This site on the DUF2141 domain-containing protein from Dyadobacter poses a mixed chemical problem. It offers an exposed strand edge with free backbone hydrogen-bonding groups, a hydrophobic patch, and a rim rich in lysine and arginine. A binder has to cover the patch without stranding the polar groups around it. Ours is a 75-residue minibinder.

Target sequence: MRKGLILSLFLIPLFSVTRVSTPVTLSVTITNIRHVKGKLWIAIFRPNEKFEGRPGIYRILPVALHDQMQVKIELEPGKYALAVYHDLNGNNELDKNFIGIPKEPYGFSNNFRPRFSPPKFEDCAFDVAAAGNSITVKLTD

Starting binder: MKLKSVEVKKISDNILAVIFYQEDDDGNKIKDVLELRPTAKALLEQKDNFKDFFEDEGEPELGDDFIKQLFEYIQ

Co-folded model of the target and the binder:
Amino acid sequence: MRKGLILSLFLIPLFSVTRVSTPVTLSVTITNIRHVKGKLWIAIFRPNEKFEGRPGIYRILPVALHDQMQVKIELEPGKYALAVYHDLNGNNELDKNFIGIPKEPYGFSNNFRPRFSPPKFEDCAFDVAAAGNSITVKLTD
Amino acid sequence: MKLKSVEVKKISDNILAVIFYQEDDDGNKIKDVLELRPTAKALLEQKDNFKDFFEDEGEPELGDDFIKQLFEYIQ
Repeated sequence: MRKGLILSLFLIPLFSVTRVSTPVTLSVTITNIRHVKGKLWIAIFRPNEKFEGRPGIYRILPVALHDQMQVKIELEPGKYALAVYHDLNGNNELDKNFIGIPKEPYGFSNNFRPRFSPPKFEDCAFDVAAAGNSITVKLTD
Repeated sequence: MKLKSVEVKKISDNILAVIFYQEDDDGNKIKDVLELRPTAKALLEQKDNFKDFFEDEGEPELGDDFIKQLFEYIQ
């Protein structure tokens, strides 16, 4: 019996489930910036978050440029929806008229424009892969 | 989240990066980068808006430091 040894192979995965997720870069280009004043609020939602509620990820940045700005944000790979709000007076509030339409400039990922109902996560959904992503968000007038 | 420092860095011939170093409530370090194409001189024309931002964030000394860093690039 010199040959015919068949080694039973372990089916143990070589890669561990303990692998740490590495952040990647989301590049957001915000366009139609009419006023160099106040703050930009960037709200980033995961699929399990109510899109009209509190975002899981939140950034506040100075408005530095007329017309457009580029912001790089580190995120884990995944699916997101994004909203930008231009707080013109710096009061940290979204100013709305009494029917809930924002009074200050705003924008959504995919440049989605709500018509008859609030936006849904699926309308604004985009993916951030391990290579990152780049999106453009146009503010309303 | 708490703003800890700000760095102005020239990353190419026509791009300034404004790097915001922050710390979340759990102590994790967060870095956000504003990539800006105007000159340091053009940014200094907006200095009052930047100073207001840093005051609102409770870090007026970082605002002064940011402005000082912009002056280094006016040459």

The structures and every reported effect come from computational prediction of the interface, not from measurement.

At the start, the binder's third strand pairs with the target backbone at Gln70 and Lys72, while its first helix lies across the target's Pro62 and the neighbouring loops. Each round makes replacements in the reference, the best binder so far.

## Round 1: positions 49 and 53

Changing asparagine 49 to tryptophan and phenylalanine 53 to methionine is predicted to be severely damaging. In the reference helix, Asn49 hydrogen-bonds to the target backbone at Gly38 and Val63, and Phe53 rests against the target's Lys39, Ile60, Leu61 and Pro62. The variant cannot be placed reliably on the target. Either the bulky indole or the loss of the phenyl ring could be responsible, and the starting design stays.

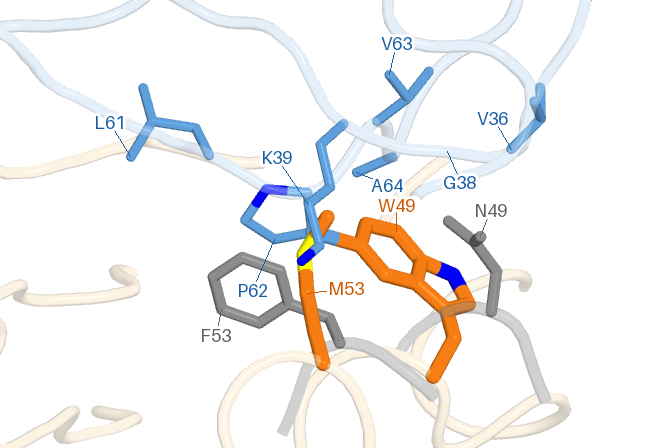
Asparagine 49 to tryptophan and phenylalanine 53 to methionine near target Gly38, Lys39, Pro62 and Val63, with old side chains gray, new ones orange and target residues blue. Throughout, dashed lines are the polar contacts of just the one model drawn; some don't hold up in repeat predictions, and the text doesn't count them.

## Round 2: positions 33 and 57

Together, valine 33 to threonine and glutamate 57 to methionine are predicted to boost binding. Thr33, on the third strand, keeps the backbone hydrogen bond to target Lys72. In the helix, Glu57 only grazes the target's Lys39 and Ile60, whereas Met57 settles against Ile60. Binder Lys31 also gains contact with target Glu74. Better hydrophobic cover is a plausible explanation, though neither replacement is tested alone. Both enter the reference.

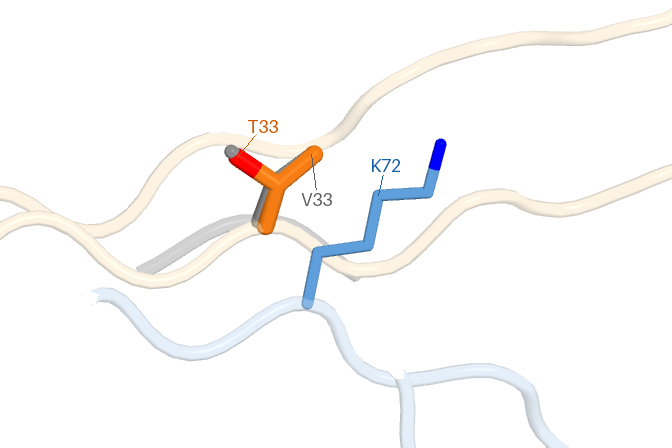
Valine 33 to threonine beside target Lys72.

## Round 3: positions 33 and 50

Predicted binding is far weaker with threonine 33 to aspartate and phenylalanine 50 to methionine. No dependable complex emerges to compare with the reference, where Thr33 pairs with target Lys72 and the helical Phe50 covers target Pro62 and Ala64. Aspartate is a poor strand former and methionine lacks a flat aromatic face, so either may contribute. Neither is kept.

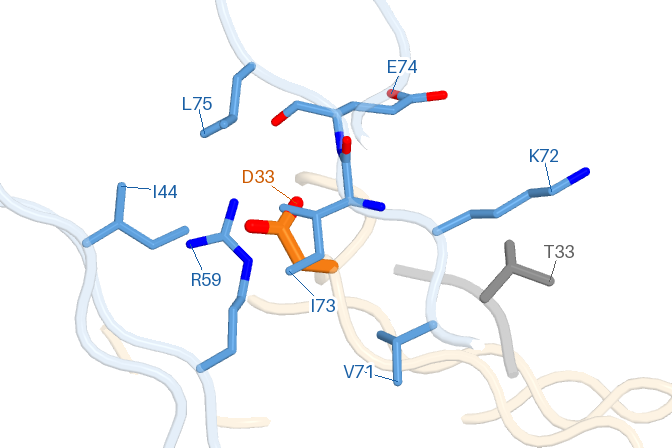
Threonine 33 to aspartate, laid onto the earlier design's pose, near target Val71, Lys72, Ile73 and Glu74.

## Round 4: positions 32 and 34

Aspartate 32 to tryptophan with leucine 34 to isoleucine makes a poorer predicted binder. On the third strand, Trp32 spreads over the target's Arg59, Ile60 and Leu61 but gives up the salt bridge to Arg59. Ile34 keeps target Pro62 and Met69, trading Val71 for Leu61, while binder Phe20 loses Leu61. The added bulk may not repay the lost charge pair, and the reference stands.

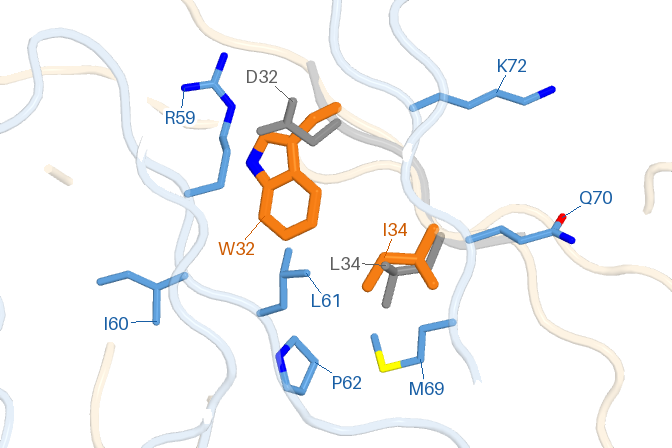
Aspartate 32 to tryptophan and leucine 34 to isoleucine against target Arg59, Leu61, Pro62 and Met69.

## Round 5: position 53

On its own, phenylalanine 53 to glutamate is predicted to diminish binding drastically. The original ring covers target Ile60, Leu61 and Pro62 as well as Lys39, and without it the model finds no trustworthy binding mode. Although glutamate could in principle pair with the lysine, a carboxylate presumably suits this largely nonpolar surface badly. Phe53 stays.

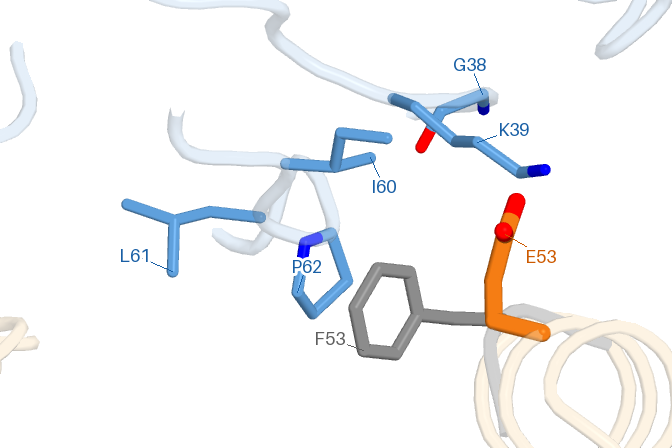
Phenylalanine 53 to glutamate near target Lys39, Ile60, Leu61 and Pro62.

## Round 6: position 25

Aspartate 25 to leucine is predicted to be tolerated, with no real gain. Neither side chain makes a persistent target contact from this binder loop, which probably explains the indifference. The reference keeps aspartate.

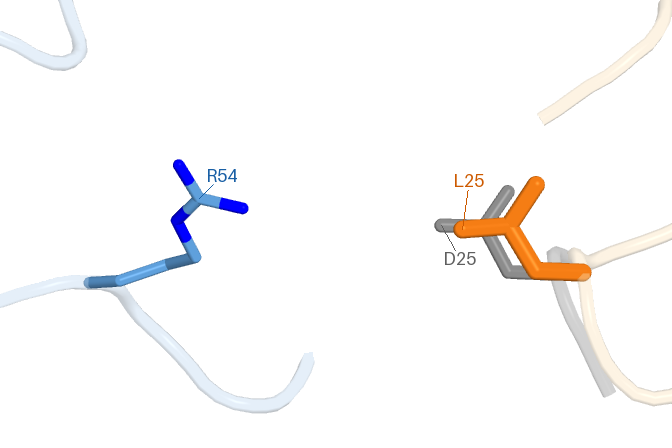
Aspartate 25 to leucine, with target Arg54.

## Round 7: positions 20 and 37

The combination of phenylalanine 20 to valine and arginine 37 to isoleucine is predicted to be highly damaging. Phe20 reaches from the second strand to target Leu61 and Pro62, and the shorter valine holds neither. Binder Arg37, in a loop, only brushes target Gln70, and isoleucine loses even that. The missing ring is the likelier cause, but the two effects are not separated. Both replacements are dropped.

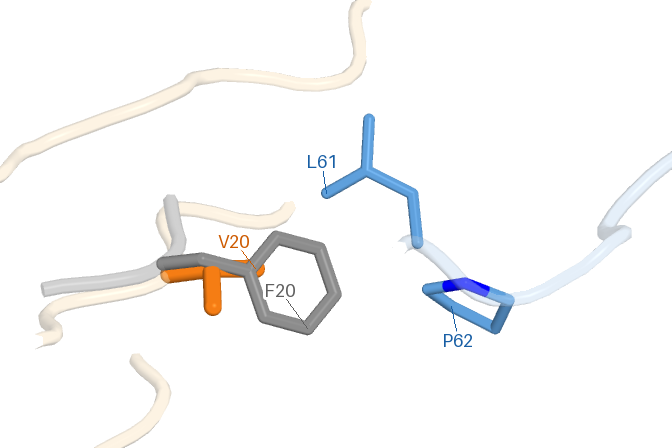
Phenylalanine 20 to valine opposite target Leu61 and Pro62.

## Round 8: position 30

Predicted binding is essentially unchanged by isoleucine 30 to valine. On the third strand, Val30 sits against target Arg59 somewhat more closely than Ile30 does, without apparent benefit. Either branched aliphatic side chain seems adequate, and isoleucine remains.

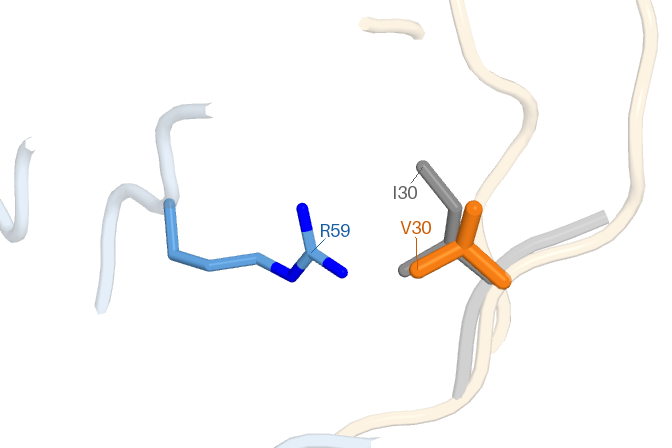
Isoleucine 30 to valine beside target Arg59.

## Round 9: position 25

Aspartate 25 to serine is predicted to be neutral. The loop residue again has no lasting partner on the target, and a lost contact between binder Met1 and target Tyr58 carries no evident cost. The reference is unchanged.

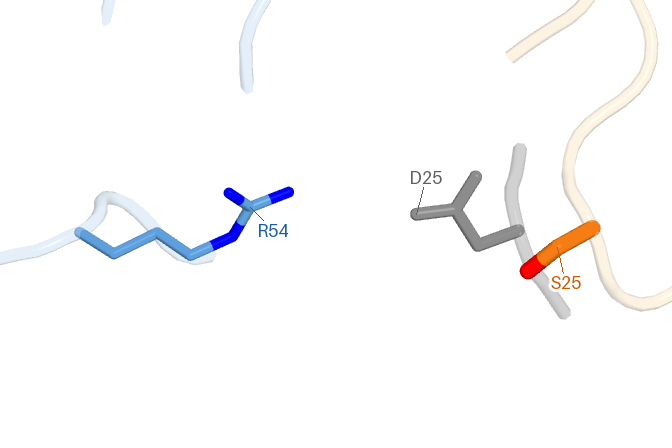
Aspartate 25 to serine, with target Arg54.

## Round 10: positions 30 and 33

With isoleucine 30 to tyrosine and threonine 33 to glutamine, predicted binding is weaker. Tyr30 skims target Arg59 as isoleucine does, Gln33 retains the backbone bond to target Lys72, and binder Asp32 even gains target Ile73. These contacts do not explain the decline, although both replacements remove beta-branched residues, which generally favor strands. Neither is adopted.

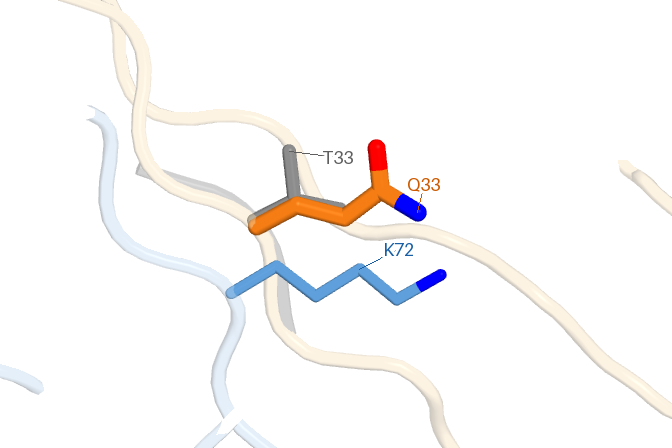
Threonine 33 to glutamine beside target Lys72.

## Round 11: positions 22 and 34

Glutamine 22 to serine plus leucine 34 to isoleucine yields a better predicted binder. Ser22, on the second strand, gives up a marginal contact with target Arg59, and Ile34 again exchanges target Val71 for Leu61. Binder Met1 now reaches Arg59, and binder Asp25 hydrogen-bonds to target Tyr58, perhaps because the smaller serine leaves room. Credit cannot be divided, but Ile34 appearing here makes Trp32 the stronger suspect in round 4. This pair joins the reference.

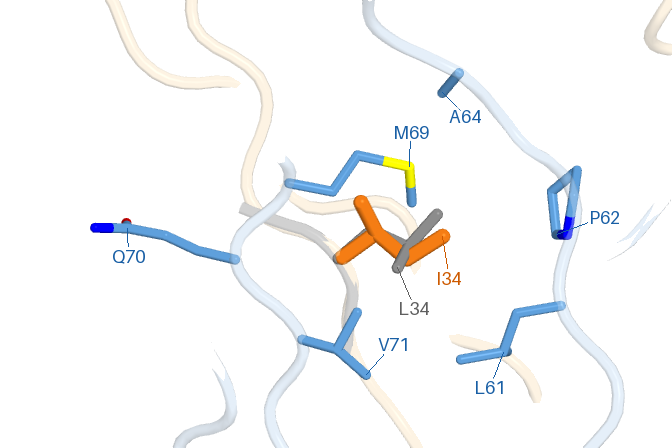
Leucine 34 to isoleucine among target Leu61, Pro62, Met69 and Val71.

## Round 12: positions 31 and 34

Replacing two third-strand residues, lysine 31 to asparagine and isoleucine 34 to histidine, is predicted to diminish binding. Asn31 cannot maintain the salt bridge to target Glu74 and scarcely reaches it. His34 trades target Leu61 for Val71 and puts a polar ring against Pro62 and Met69. Either the lost charge or the added polarity could account for the result, and both are discarded.

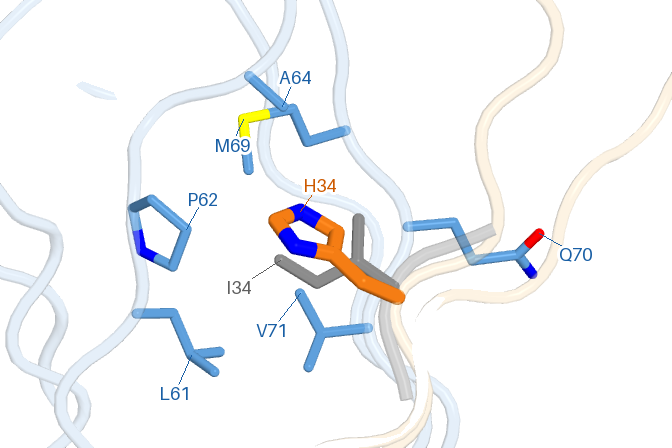
Isoleucine 34 to histidine among target Leu61, Pro62, Met69 and Val71.

## Round 13: position 46

Glutamine 46 to methionine is predicted to be advantageous. This helix position shifts its contact from target Val36 to Ala64, where a flexible nonpolar side chain plausibly fits better than an amide. Along the helix, Glu45 takes over target Val36, Asn49 gains target Lys37 and Asp56 gains target Lys39. Binder Leu36 and Pro38 lose their respective contacts with target Ala64 and Leu65, so the interface appears to resettle slightly. Met46 is carried forward.

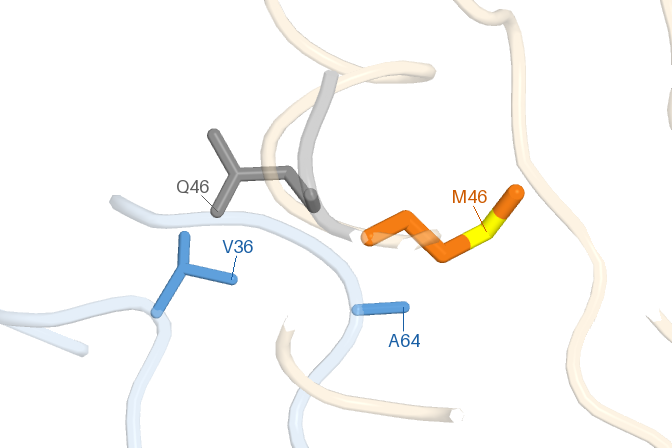
Glutamine 46 to methionine near target Val36 and Ala64.

## Round 14: position 30

Tried alone, isoleucine 30 to tyrosine gives weaker predicted binding. Both side chains lie against target Arg59, but binder Asp25 loses its hold on target Tyr58 and binder Met1 loses target Ile60. The larger ring may disturb this end of the interface, and it could also have contributed in round 10. Ile30 is retained.

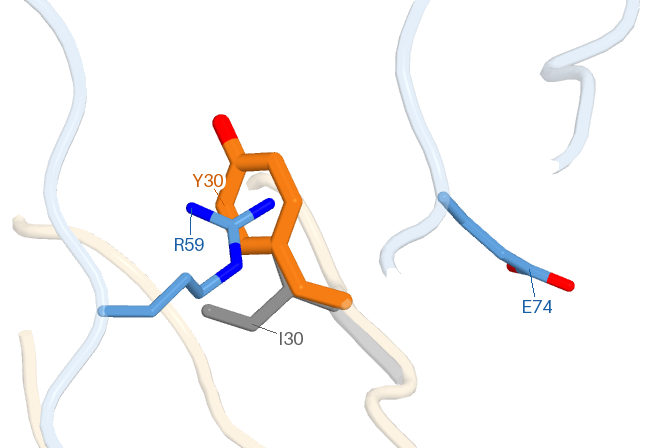
Isoleucine 30 to tyrosine near target Arg59 and Glu74.

## Round 15: positions 30 and 45

Isoleucine 30 to serine, paired with glutamate 45 to isoleucine, is predicted to be damaging. Ser30 makes only glancing contact with target Arg59, and binder Asp25 no longer rests on target Tyr58. In the helix, Ile45 meets target Val36 just as glutamate does. Serine may be too small to support the arginine, though a cost at position 45 cannot be excluded. The reference holds.

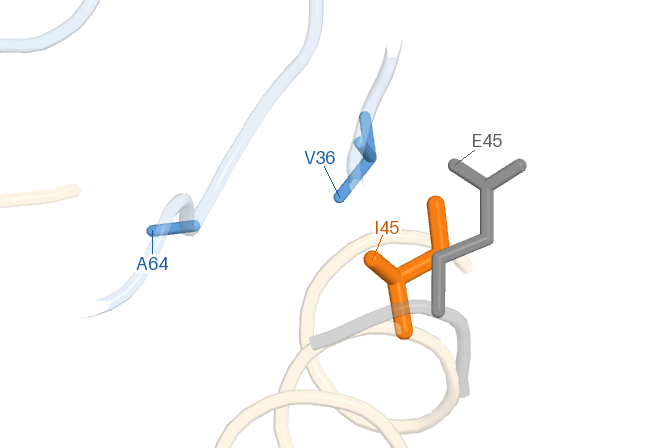
Glutamate 45 to isoleucine near target Val36 and Ala64.

## Round 16: positions 32 and 50

A much poorer predicted binder results from aspartate 32 to glutamate and phenylalanine 50 to leucine. Glu32 preserves the salt bridge to target Arg59, while Leu50 keeps target Pro62 but loses Ala64. Binder Asp25 and Met1 also let go of target Tyr58 and Ile60, respectively. Taken with round 3, this suggests a need for the ring at position 50, although both rounds include a second replacement. Neither change survives.

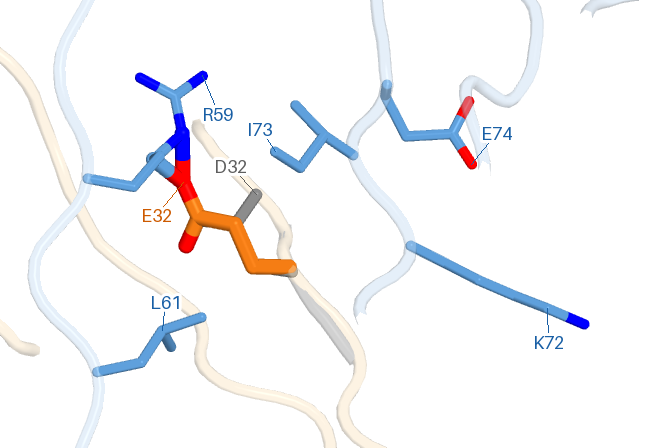
Aspartate 32 to glutamate near target Arg59, Leu61 and Lys72.

## Round 17: position 49

Asparagine 49 to glutamate is predicted to diminish binding sharply. Glu49 still lies against target Val36 and Lys37, but the hydrogen bonds to the backbone of Gly38 and Val63 disappear. Binder Glu45 and Met46 lose their target contacts too. An amide can both donate and accept hydrogen bonds, whereas a carboxylate only accepts, so asparagine probably fastens the helix in a way glutamate cannot. Asn49 stays.

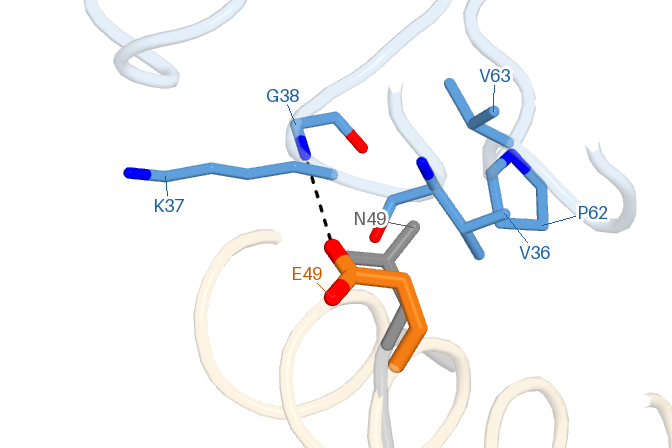
Asparagine 49 to glutamate near target Val36, Lys37, Gly38 and Val63.

## Round 18: position 56

Aspartate 56 to glutamine leaves predicted binding about the same. Gln56, in the helix, stays against target Lys39 without the salt bridge, and binder Glu45 gains a hydrogen bond to target His66. The charge pair may be worth little, or the new bond may offset its loss. The reference is not replaced.

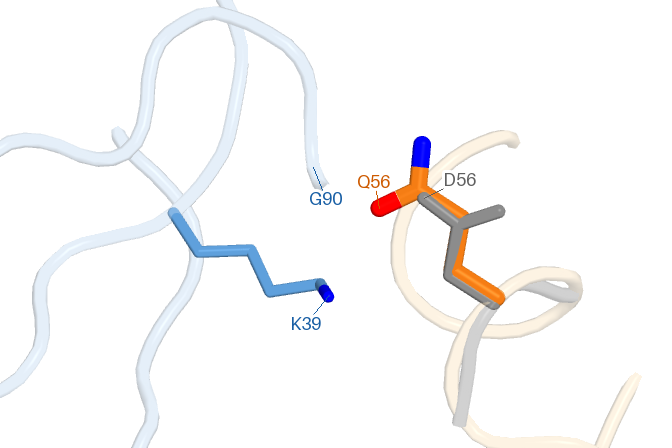
Aspartate 56 to glutamine near target Lys39 and Gly90.

## What this target wants

The best design is the reference from round 13, which carries Ser22, Thr33, Ile34, Met46 and Met57. Its predicted binding is far stronger than that of the starting design, and its interface is modelled with confidence.

Final binder: MKLKSVEVKKISDNILAVIFYSEDDDGNKIKDTIELRPTAKALLEMKDNFKDFFEDMGEPELGDDFIKQLFEYIQ

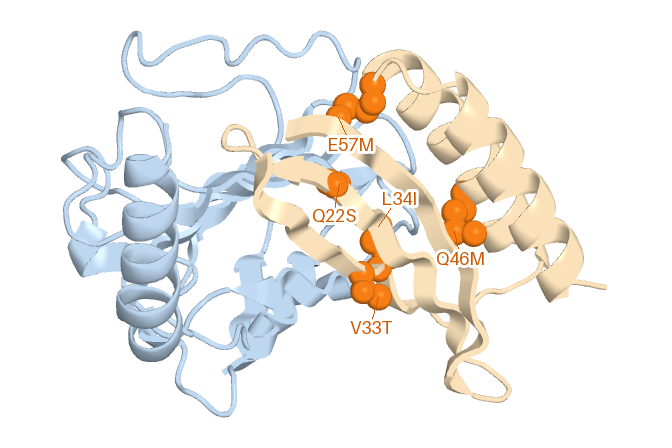
The whole final complex, with the target pale blue, the binder pale orange and side chains that differ from the start as orange spheres.

The predictions favor an aromatic cluster of binder Phe20, Phe50 and Phe53 around target Pro62, with the most direct evidence for Phe53. Beside it, binder Asn49 supplies a short amide for the target backbone at Gly38 and Val63. Methionine is favored at binder position 46, against target Ala64, and appears suitable at 57, against target Ile60.

Along the paired strand, the favored designs have backbone hydrogen bonds from binder positions 33 and 35, an aliphatic residue at 34, and isoleucine or valine at 30. They also keep salt bridges from binder Lys31, Asp32 and Glu35 to target Glu74, Arg59 and Lys72, respectively, though none is tested in isolation. Binder position 56 can do without its charge. Position 25 accepts leucine or serine while out of contact, but is not retested once it engages target Tyr58.

The clearest things to avoid are glutamate at binder positions 49 or 53 and tyrosine at 30. The paired replacements also caution against giving up any of the three phenylalanines, putting tryptophan at 32 or placing a polar ring at 34.